# Mutating a minibinder against a Paracoccus protein

The starting design was a 65-residue helical minibinder that laid its third helix along its target, a twin-arginine translocation signal domain-containing protein from Paracoccus. All structures and binding outcomes here were estimated computationally, and none was measured.

Target sequence: MKRRDLMRLAPAALVAGAAPPAGAVGVEETPVMKLFREWQPLHQFVCTSASAGMPDEEWNPLHDRVWDIADRIFATPAQTAQDFIAKVICHTVWGEHGLPDEGQNPSLWAEARALIGGAA

Starting binder: MTIKEIKEKIKDELDYKNLDYDEIFDYIRDNYGDEFSYSEIEEISMYIRHKAIREVAREEKREAQ

Here is the predicted structure of the unmutated complex.
């Protein structure tokens, strides 16, 4: 059996040699992370110079869709710390701008308290 | 006023190519904050910021030719 064939027959054995990120292995992605996987590649094209050659009339509905996905991420309860990190990335665009404070978005910070181990 | 209308109006009011996201956001919050939610202000600000990035990229490409 060749090395390439082994990879198709035993994918779990190949992963066992490398520590996967916490919360990802053997668990379906959360609703927030499913949305974030849709958001990230679309944002990366639409919201950078990569889309500079696209006419504004074609670009506008794509930008609307990027934001629609972000709004769904914000409205979807975070189940894990990873989910909260995704919300932070969407709010800040990888730290390019600030987060809402507690007065502006109290539910975001309530989620943070719940996830860090503060029991309700 | 709708999100579409404000996106057009801001382009005439603001020298957005010379501002960062936070400066654009603060302008919209200060002048239109009673009309839009925080999330709507984020949307408008992101739109203006990304439009600026695209325009600057077009200008840089044109100058390199």
């Amino acid at each position: 059996m060749k090395r390439r064939d082994l990879m198709r027959l035993a994918p779990a054995a190949l992963v066992a040699g490398a520590a996967p990120p916490a919360g990802a292995v053997g668990v379906e992605e959360t609703p927030v992370m499913k949305l974030f996987r849709e958001w990230q590649p679309l944002h990366q094209f639409v919201c950078t110079s990569a889309s500079a050659g696209m006419p504004d009339e074609e670009w506008n509905p794509l930008h609307d869709r990027v934001w629609d996905i972000a709004d769904r991420i914000f409205a979807t309860p975070a189940q894990t710390a990873q989910d909260f990190i995704a919300k932070v990335i969407c709010h800040t665009v990888w730290g390019e701008h600030g987060l809402p404070d507690e007065g502006q978005n109290p539910s975001l910070w309530a989620e943070a308290r719940a996830l860090i181990g503060g029991a309700a | 006023m709708t999100i579409k209308e404000i996106k057009e109006k801001i382009k005439d009011e603001l020298d957005y190519k010379n501002l960062d996201y936070d400066e654009i956001f603060d302008y919209i919050r200060d002048n239109y904050g009673d009309e839009f939610s925080y999330s709507e202000i984020e949307e408008i600000s992101m739109y203006i910021r990304h439009k600026a990035i695209r325009e600057v990229a077009r200008e840089e490409k044109r100058e390199a030719q």

Near the beginning of that helix, binder Tyr38 rested against target Pro100 and Gln104. Binder Glu42, Glu43 and Met46 gathered around target Trp67, with Glu42 also hydrogen-bonding to target His91. Further along, binder Tyr47, His50, Lys51 and Arg54 surrounded target Trp59, while binder Lys51, Arg54 and Arg58 formed salt bridges with target Asp56. From the other helices, binder Lys7 paired with target Asp64, and binder Tyr21 leaned on target His97.

Each mutant was made from the running best, initially this design. Mutations always refer to binder residues.

## Asp22→Leu and Arg54→Met

Computationally, the binder carrying Asp22→Leu and Arg54→Met bound comparably to the running best, and neither mutation was kept. Leu22 lost a glancing contact with target His97. Met54 gave up arginine's salt bridge and backbone hydrogen bonds and, in a different binding pose, lay among target His43, Val46, Cys47, Trp59, His63 and Val93. New nonpolar contact may have offset the lost polar bonds.

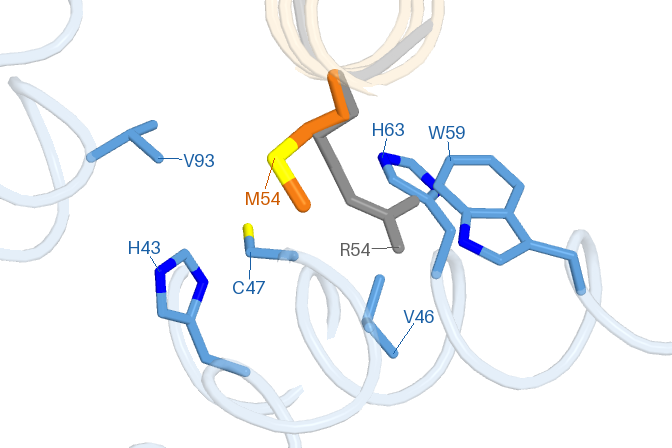
Arg54→Met, with the old binder overlaid on the new pose, the old side chain gray, the new one orange, and target residues including Cys47, Trp59 and His63 blue. These views use one predicted model apiece and draw its polar contacts as dashes; the text follows the consensus of the predictions, so the two can differ.

## Ser39→Ala, Glu42→Ala, Tyr47→Ile and Val56→Ala

Together, Ser39→Ala, Glu42→Ala, Tyr47→Ile and Val56→Ala lowered predicted affinity and were dropped. The mutant could not be placed reliably, so only the old contacts offered clues. Alanine at 42 could not hydrogen-bond to target His91 as glutamate had, and isoleucine at 47 lacked the ring that had met target Trp59 and His63. Either loss may have mattered.

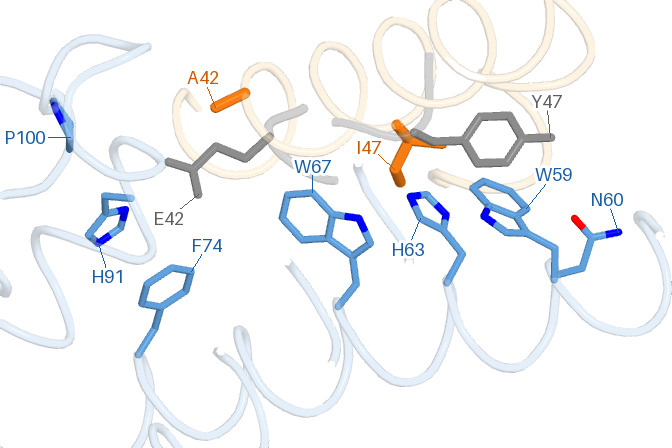
Tyr47→Ile and Glu42→Ala, with target Trp59, His63, Trp67 and His91.

## Met46→Phe and Ala57→Gln

Met46→Phe and Ala57→Gln yielded a binder predicted to grip the target about as firmly as the running best, which stayed unchanged. Phe46 retained methionine's contacts with target Trp67 and Val93 but not His97, and Gln57 touched target Ser49 as alanine had. Exchanging one hydrophobic side chain for another at 46 seemed to offer little.

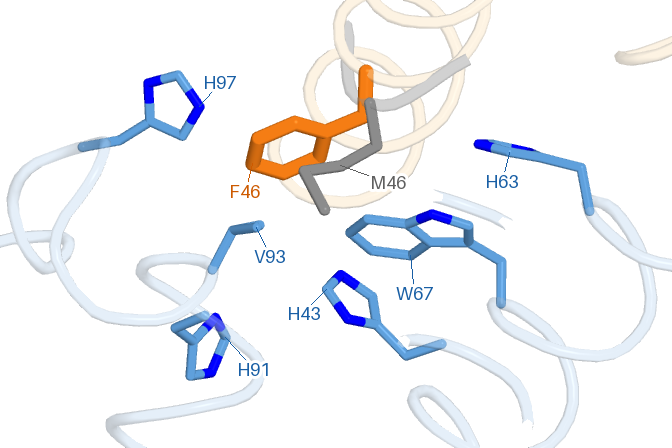
Met46→Phe, with target Trp67, Val93 and His97.

## Asp22→Asn and Ser39→Thr

With Asp22→Asn and Ser39→Thr in place, modelled binding was about the same as for the running best. Asn22 only brushed the target loop around His97. Thr39 reached target Phe74, whereas serine had grazed target Trp67 and Asp71. The added contact brought no evident benefit, and the pair was not retained.

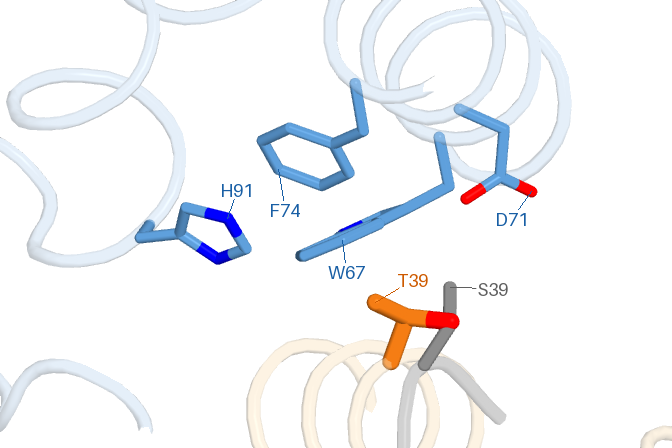
Ser39→Thr, with target Trp67, Asp71, Phe74 and His91.

## Glu42→Met and Arg54→Asn

In comparison to the running best, the binder carrying Glu42→Met and Arg54→Asn showed a loss of predicted affinity and was discarded. No dependable pose emerged. Methionine could not replace glutamate's hydrogen bond to target His91, nor asparagine the salt bridge to target Asp56. Since Arg54 had been replaced earlier without a net cost, suspicion leaned toward position 42, though this pair could not settle it.

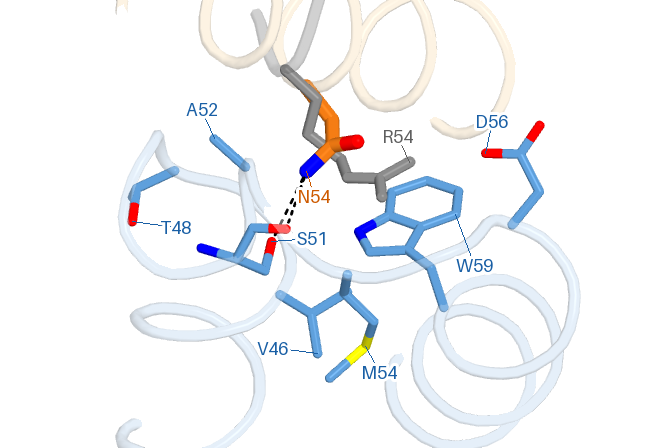
Arg54→Asn, with target Ser51, Met54, Asp56 and Trp59.

## Asp22→Glu and Tyr38→Thr

Computationally, the binder carrying Asp22→Glu and Tyr38→Thr bound on a par with the running best, so the starting design remained. Neither new side chain held a lasting contact with the target. Tyrosine's contact with target Pro100 and Gln104 therefore looked dispensable, a reminder that a residue can touch the target yet contribute little.

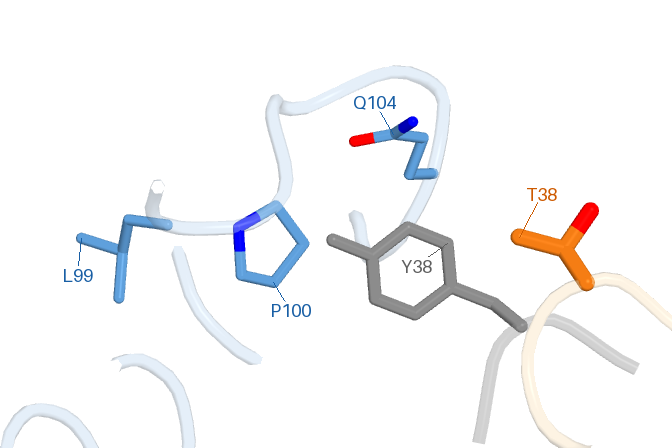
Tyr38→Thr, with target Leu99, Pro100 and Gln104.

## Ser37→Asp, Met46→Glu, Tyr47→Phe and Val56→Ala

Together, Ser37→Asp, Met46→Glu, Tyr47→Phe and Val56→Ala raised predicted affinity greatly, and all four were carried forward as the new running best.

Glu46 kept methionine's contacts with target Trp67, Val93 and His97 and added a hydrogen bond to that histidine. Glutamate can do both jobs because its carboxylate sits at the end of a short nonpolar stem. Phe47 lost tyrosine's hydrogen bond to target Asn60 but lay against target Trp59, Asn60 and His63. Nearby, binder Ser39 met target Phe74 and binder Glu42 settled against target His91, while binder His50 let go of target His63.

Asp37 and Ala56 made no sustained contact, so positions 46 and 47 were the likelier contributors, although neither was tested alone.

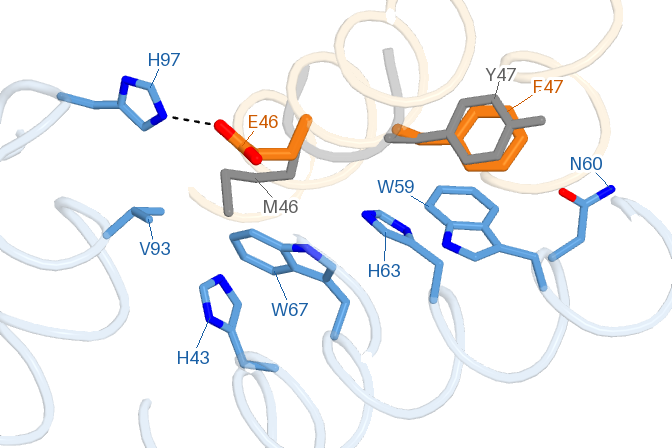
Met46→Glu and Tyr47→Phe, with target Trp59, Asn60, His63, Trp67, Val93 and His97.

## Tyr38→Met, Glu42→Met, Glu43→Asp and Phe47→Met

Tyr38→Met, Glu42→Met, Glu43→Asp and Phe47→Met yielded a binder expected to grip far less firmly than the running best, and it was set aside. Its position on the target was uncertain. Removing both the hydrogen-bond partner of target His91 and the ring beside target Trp59 plausibly loosened separate parts of the interface at once.

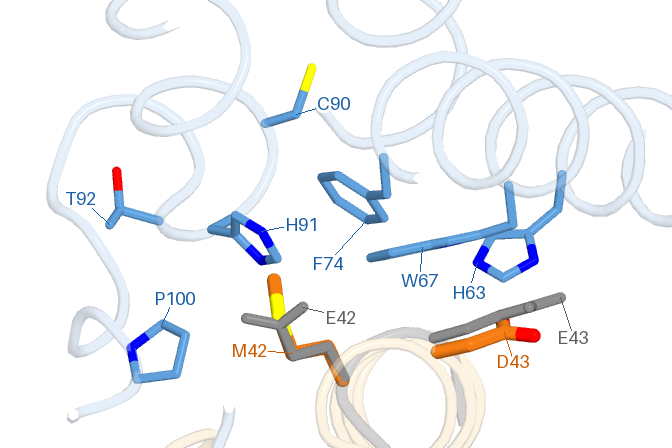
Glu42→Met and Glu43→Asp, with target His63, Trp67, Phe74 and His91.

## Tyr16→Trp and Arg62→Lys

With Tyr16→Trp and Arg62→Lys in place, predicted binding was stronger, and this mutant became the running best. Neither position, 16 in a loop or 62 late in the third helix, engaged the target steadily before or after. Binder Lys51 gained contact with target Trp59 relative to the previous running best, but the contacts did not otherwise explain the improvement.

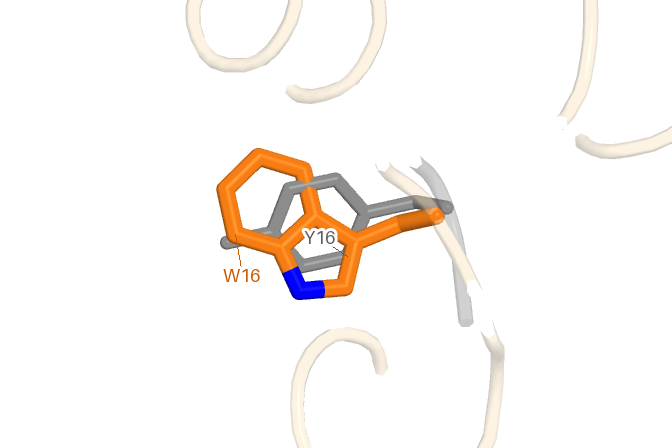
Tyr16→Trp, with no target residue near enough to be drawn.

## Glu42→Leu and Phe47→Val

In comparison to the running best, the binder carrying Glu42→Leu and Phe47→Val showed a large loss of computed affinity and was dropped. Leu42 touched target Trp67, Val93 and His97 but abandoned His91. The small Val47 scarcely reached target Trp59 and His63, and binder Lys51 also left that tryptophan. A new salt bridge from binder Lys11 to target Asp56 apparently could not make up for these losses.

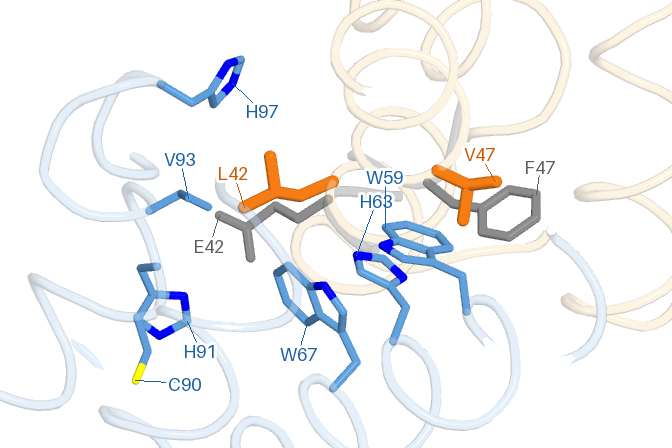
Glu42→Leu and Phe47→Val, with target Trp59, His63, Trp67 and His91.

## Lys4→Ser, Glu43→Asp, Glu46→Lys and Arg54→Glu

Computationally, the binder carrying Lys4→Ser, Glu43→Asp, Glu46→Lys and Arg54→Glu bound much less favorably than the running best and was not kept. Position 4 stayed off the interface, and Asp43 remained near the like-charged target Asp64. In a shifted pose, Lys46 lost target Val93 and His97, bonding instead to the backbone of target Cys90 and His91. Glu54 lost target Asp56 and Trp59. Either charge reversal could have hurt, with the one at 54 turning attraction to an aspartate into potential repulsion.

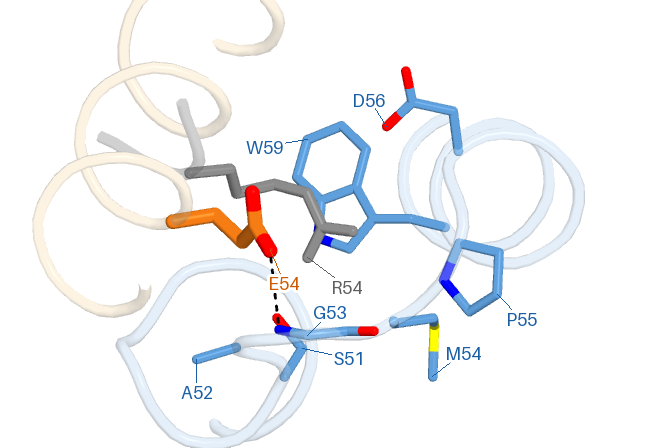
Arg54→Glu, with target Ala52, Gly53, Asp56 and Trp59.

## Tyr38→Met and Glu42→Tyr

Tyr38→Met and Glu42→Tyr sharply lowered predicted affinity and were discarded. Met38 kept target Gln104 but lost Pro100. The bulky Tyr42 lay against target His97 in place of Trp67 and His91. Because position 38 had tolerated threonine, losing Glu42 seemed the more probable cause.

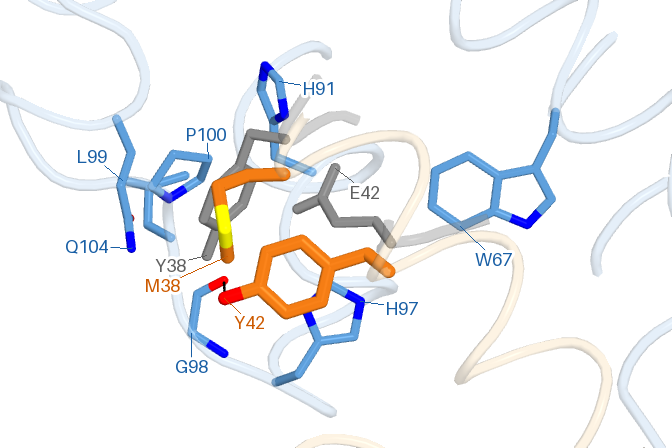
Glu42→Tyr and Tyr38→Met, with target Trp67, His91, His97, Pro100 and Gln104.

## Glu35→Ile, Glu46→Phe, Arg49→Leu and Lys51→Leu

Glu35→Ile, Glu46→Phe, Arg49→Leu and Lys51→Leu yielded a binder modelled to grip far less firmly, leaving the running best in place. Ile35 stayed clear of the target. Phe46 touched the same residues as glutamate but could not hydrogen-bond to target His97, which Leu49 now only skimmed. Leu51 kept target Trp59 but lost lysine's bonds to target Asp56 and Asn60. Hydrophobic contact appeared to be a poor substitute for these polar interactions.

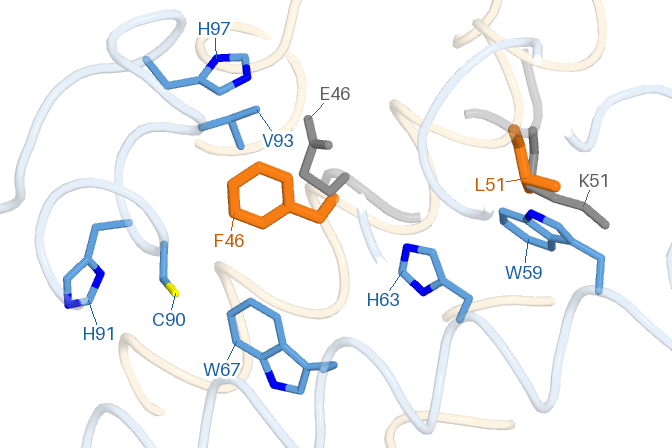
Glu46→Phe and Lys51→Leu, with target Trp59, Trp67, Val93 and His97.

## Tyr21→Ala, Glu43→Gln, Phe47→Met and Arg49→Tyr

With Tyr21→Ala, Glu43→Gln, Phe47→Met and Arg49→Tyr in place, predicted binding was far weaker than for the running best, and none was retained. Gln43 removed a negative charge near target Asp64 and Asp71, and Met47 kept the neighbors phenylalanine had. However, both Ala21 and Tyr49 lost target His97. Uncovering that histidine, or trading a rigid ring for a flexible chain at 47, may have outweighed any electrostatic relief.

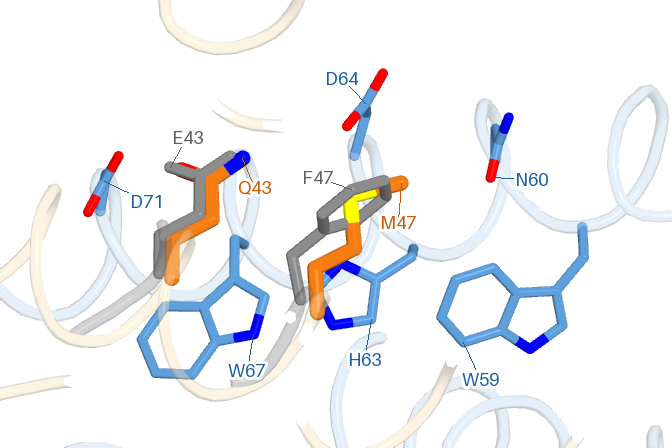
Phe47→Met and Glu43→Gln, with target Trp59, His63, Asp64, Trp67 and Asp71.

## Lys4→Gln, Tyr21→Gln, Glu42→Asn and Arg58→Ser

In comparison to the running best, the binder carrying Lys4→Gln, Tyr21→Gln, Glu42→Asn and Arg58→Ser showed a steep loss of predicted affinity and was set aside. Gln4, Gln21 and Asn42 hydrogen-bonded to target Asp64, His97 and the His91 backbone, respectively. But Ser58 lost the salt bridge to target Asp56, and binder Glu46 switched from target Val93 and His97 to His43 and His63. The new hydrogen bonds seemed not to compensate for the disrupted arrangement.

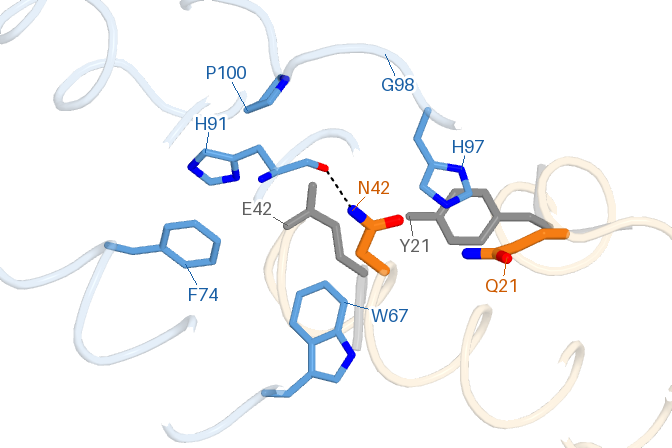
Glu42→Asn and Tyr21→Gln, with target Trp67, His91 and His97.

## Glu42→Gly and Phe47→Tyr

Computationally, the binder carrying Glu42→Gly and Phe47→Tyr bound far less favorably than the running best and was dropped. Gly42 had no side chain to offer target Trp67 or His91, and glycine also tends to destabilize helices. Tyr47 kept target Trp59 and His63 but lost Asn60, while binder Lys7 lost its salt bridge to target Asp64. Position 42 was again a suspect, though restoring tyrosine may have undone part of the earlier gain.

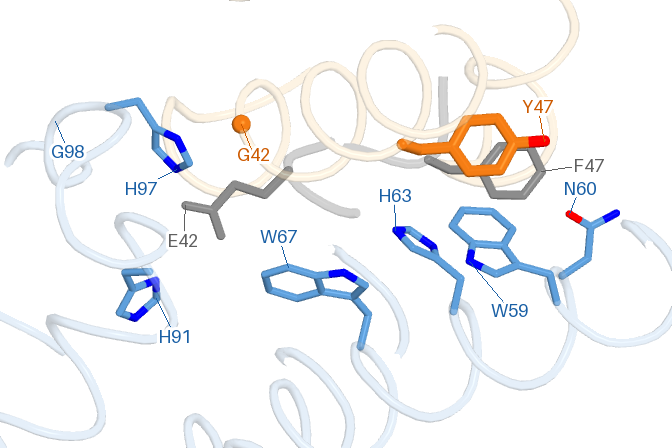
Phe47→Tyr and Glu42→Gly, with target Trp59, Asn60, His63, Trp67 and His91.

## Arg29→Tyr, Glu46→His, Arg49→Ile and His50→Val

Together, Arg29→Tyr, Glu46→His, Arg49→Ile and His50→Val greatly lowered predicted affinity and were not kept. Tyr29 merely grazed target Gln104, and Val50 preserved contact with target Cys47 and Trp59. His46 hydrogen-bonded to target His43 and His63 instead of His97, which Ile49 also left. Withdrawal from target His97 was once more a plausible explanation.

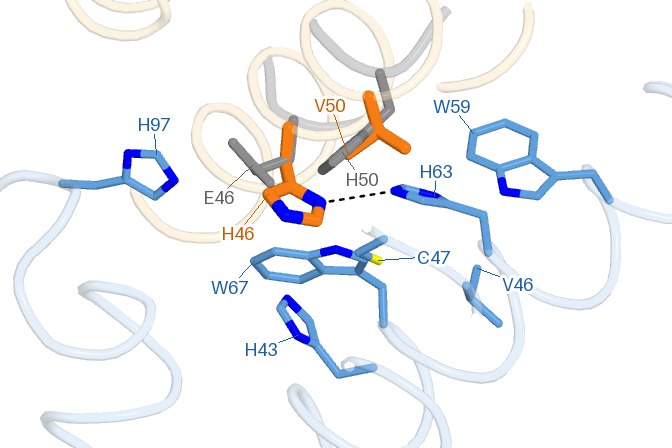
Glu46→His and His50→Val, with target His43, Cys47, Trp59, His63 and His97.

## The final design and what the target wants

The best design overall carried Tyr16→Trp, Ser37→Asp, Met46→Glu, Tyr47→Phe, Val56→Ala and Arg62→Lys. It was predicted to bind far better than the start, with a confidently modelled interface.

Final binder: MTIKEIKEKIKDELDWKNLDYDEIFDYIRDNYGDEFDYSEIEEISEFIRHKAIREAAREEKKEAQ

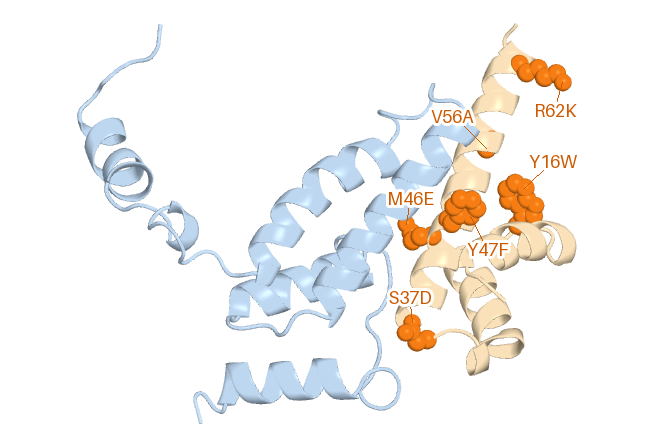
The whole final complex, with the target pale blue, the binder pale orange and side chains that differ from the start as orange spheres.

Because mutations always came in groups, preferences at single positions remained inferences. The predictions favored a binder helix with glutamates at 42 and 46, both lying against target Trp67 and hydrogen-bonding to target His91 and His97, respectively. They also favored phenylalanine at 47 against target Trp59 and His63, with binder Tyr21 and Arg49 covering target His97. Positive side chains at binder 51, 54 and 58 suited target Asp56, although methionine at 54 was tolerated in another pose. Binder positions 22, 38, 39 and 57 accepted some changes without benefit.

The predictions argued most consistently against replacing binder Glu42, since every mutant that did so fared worse. They also disfavored aliphatic side chains or methionine at 47, charge reversal at 46 and 54, and combinations that gave up the polar bonds to target His97 and Asp56 for hydrophobic contact alone.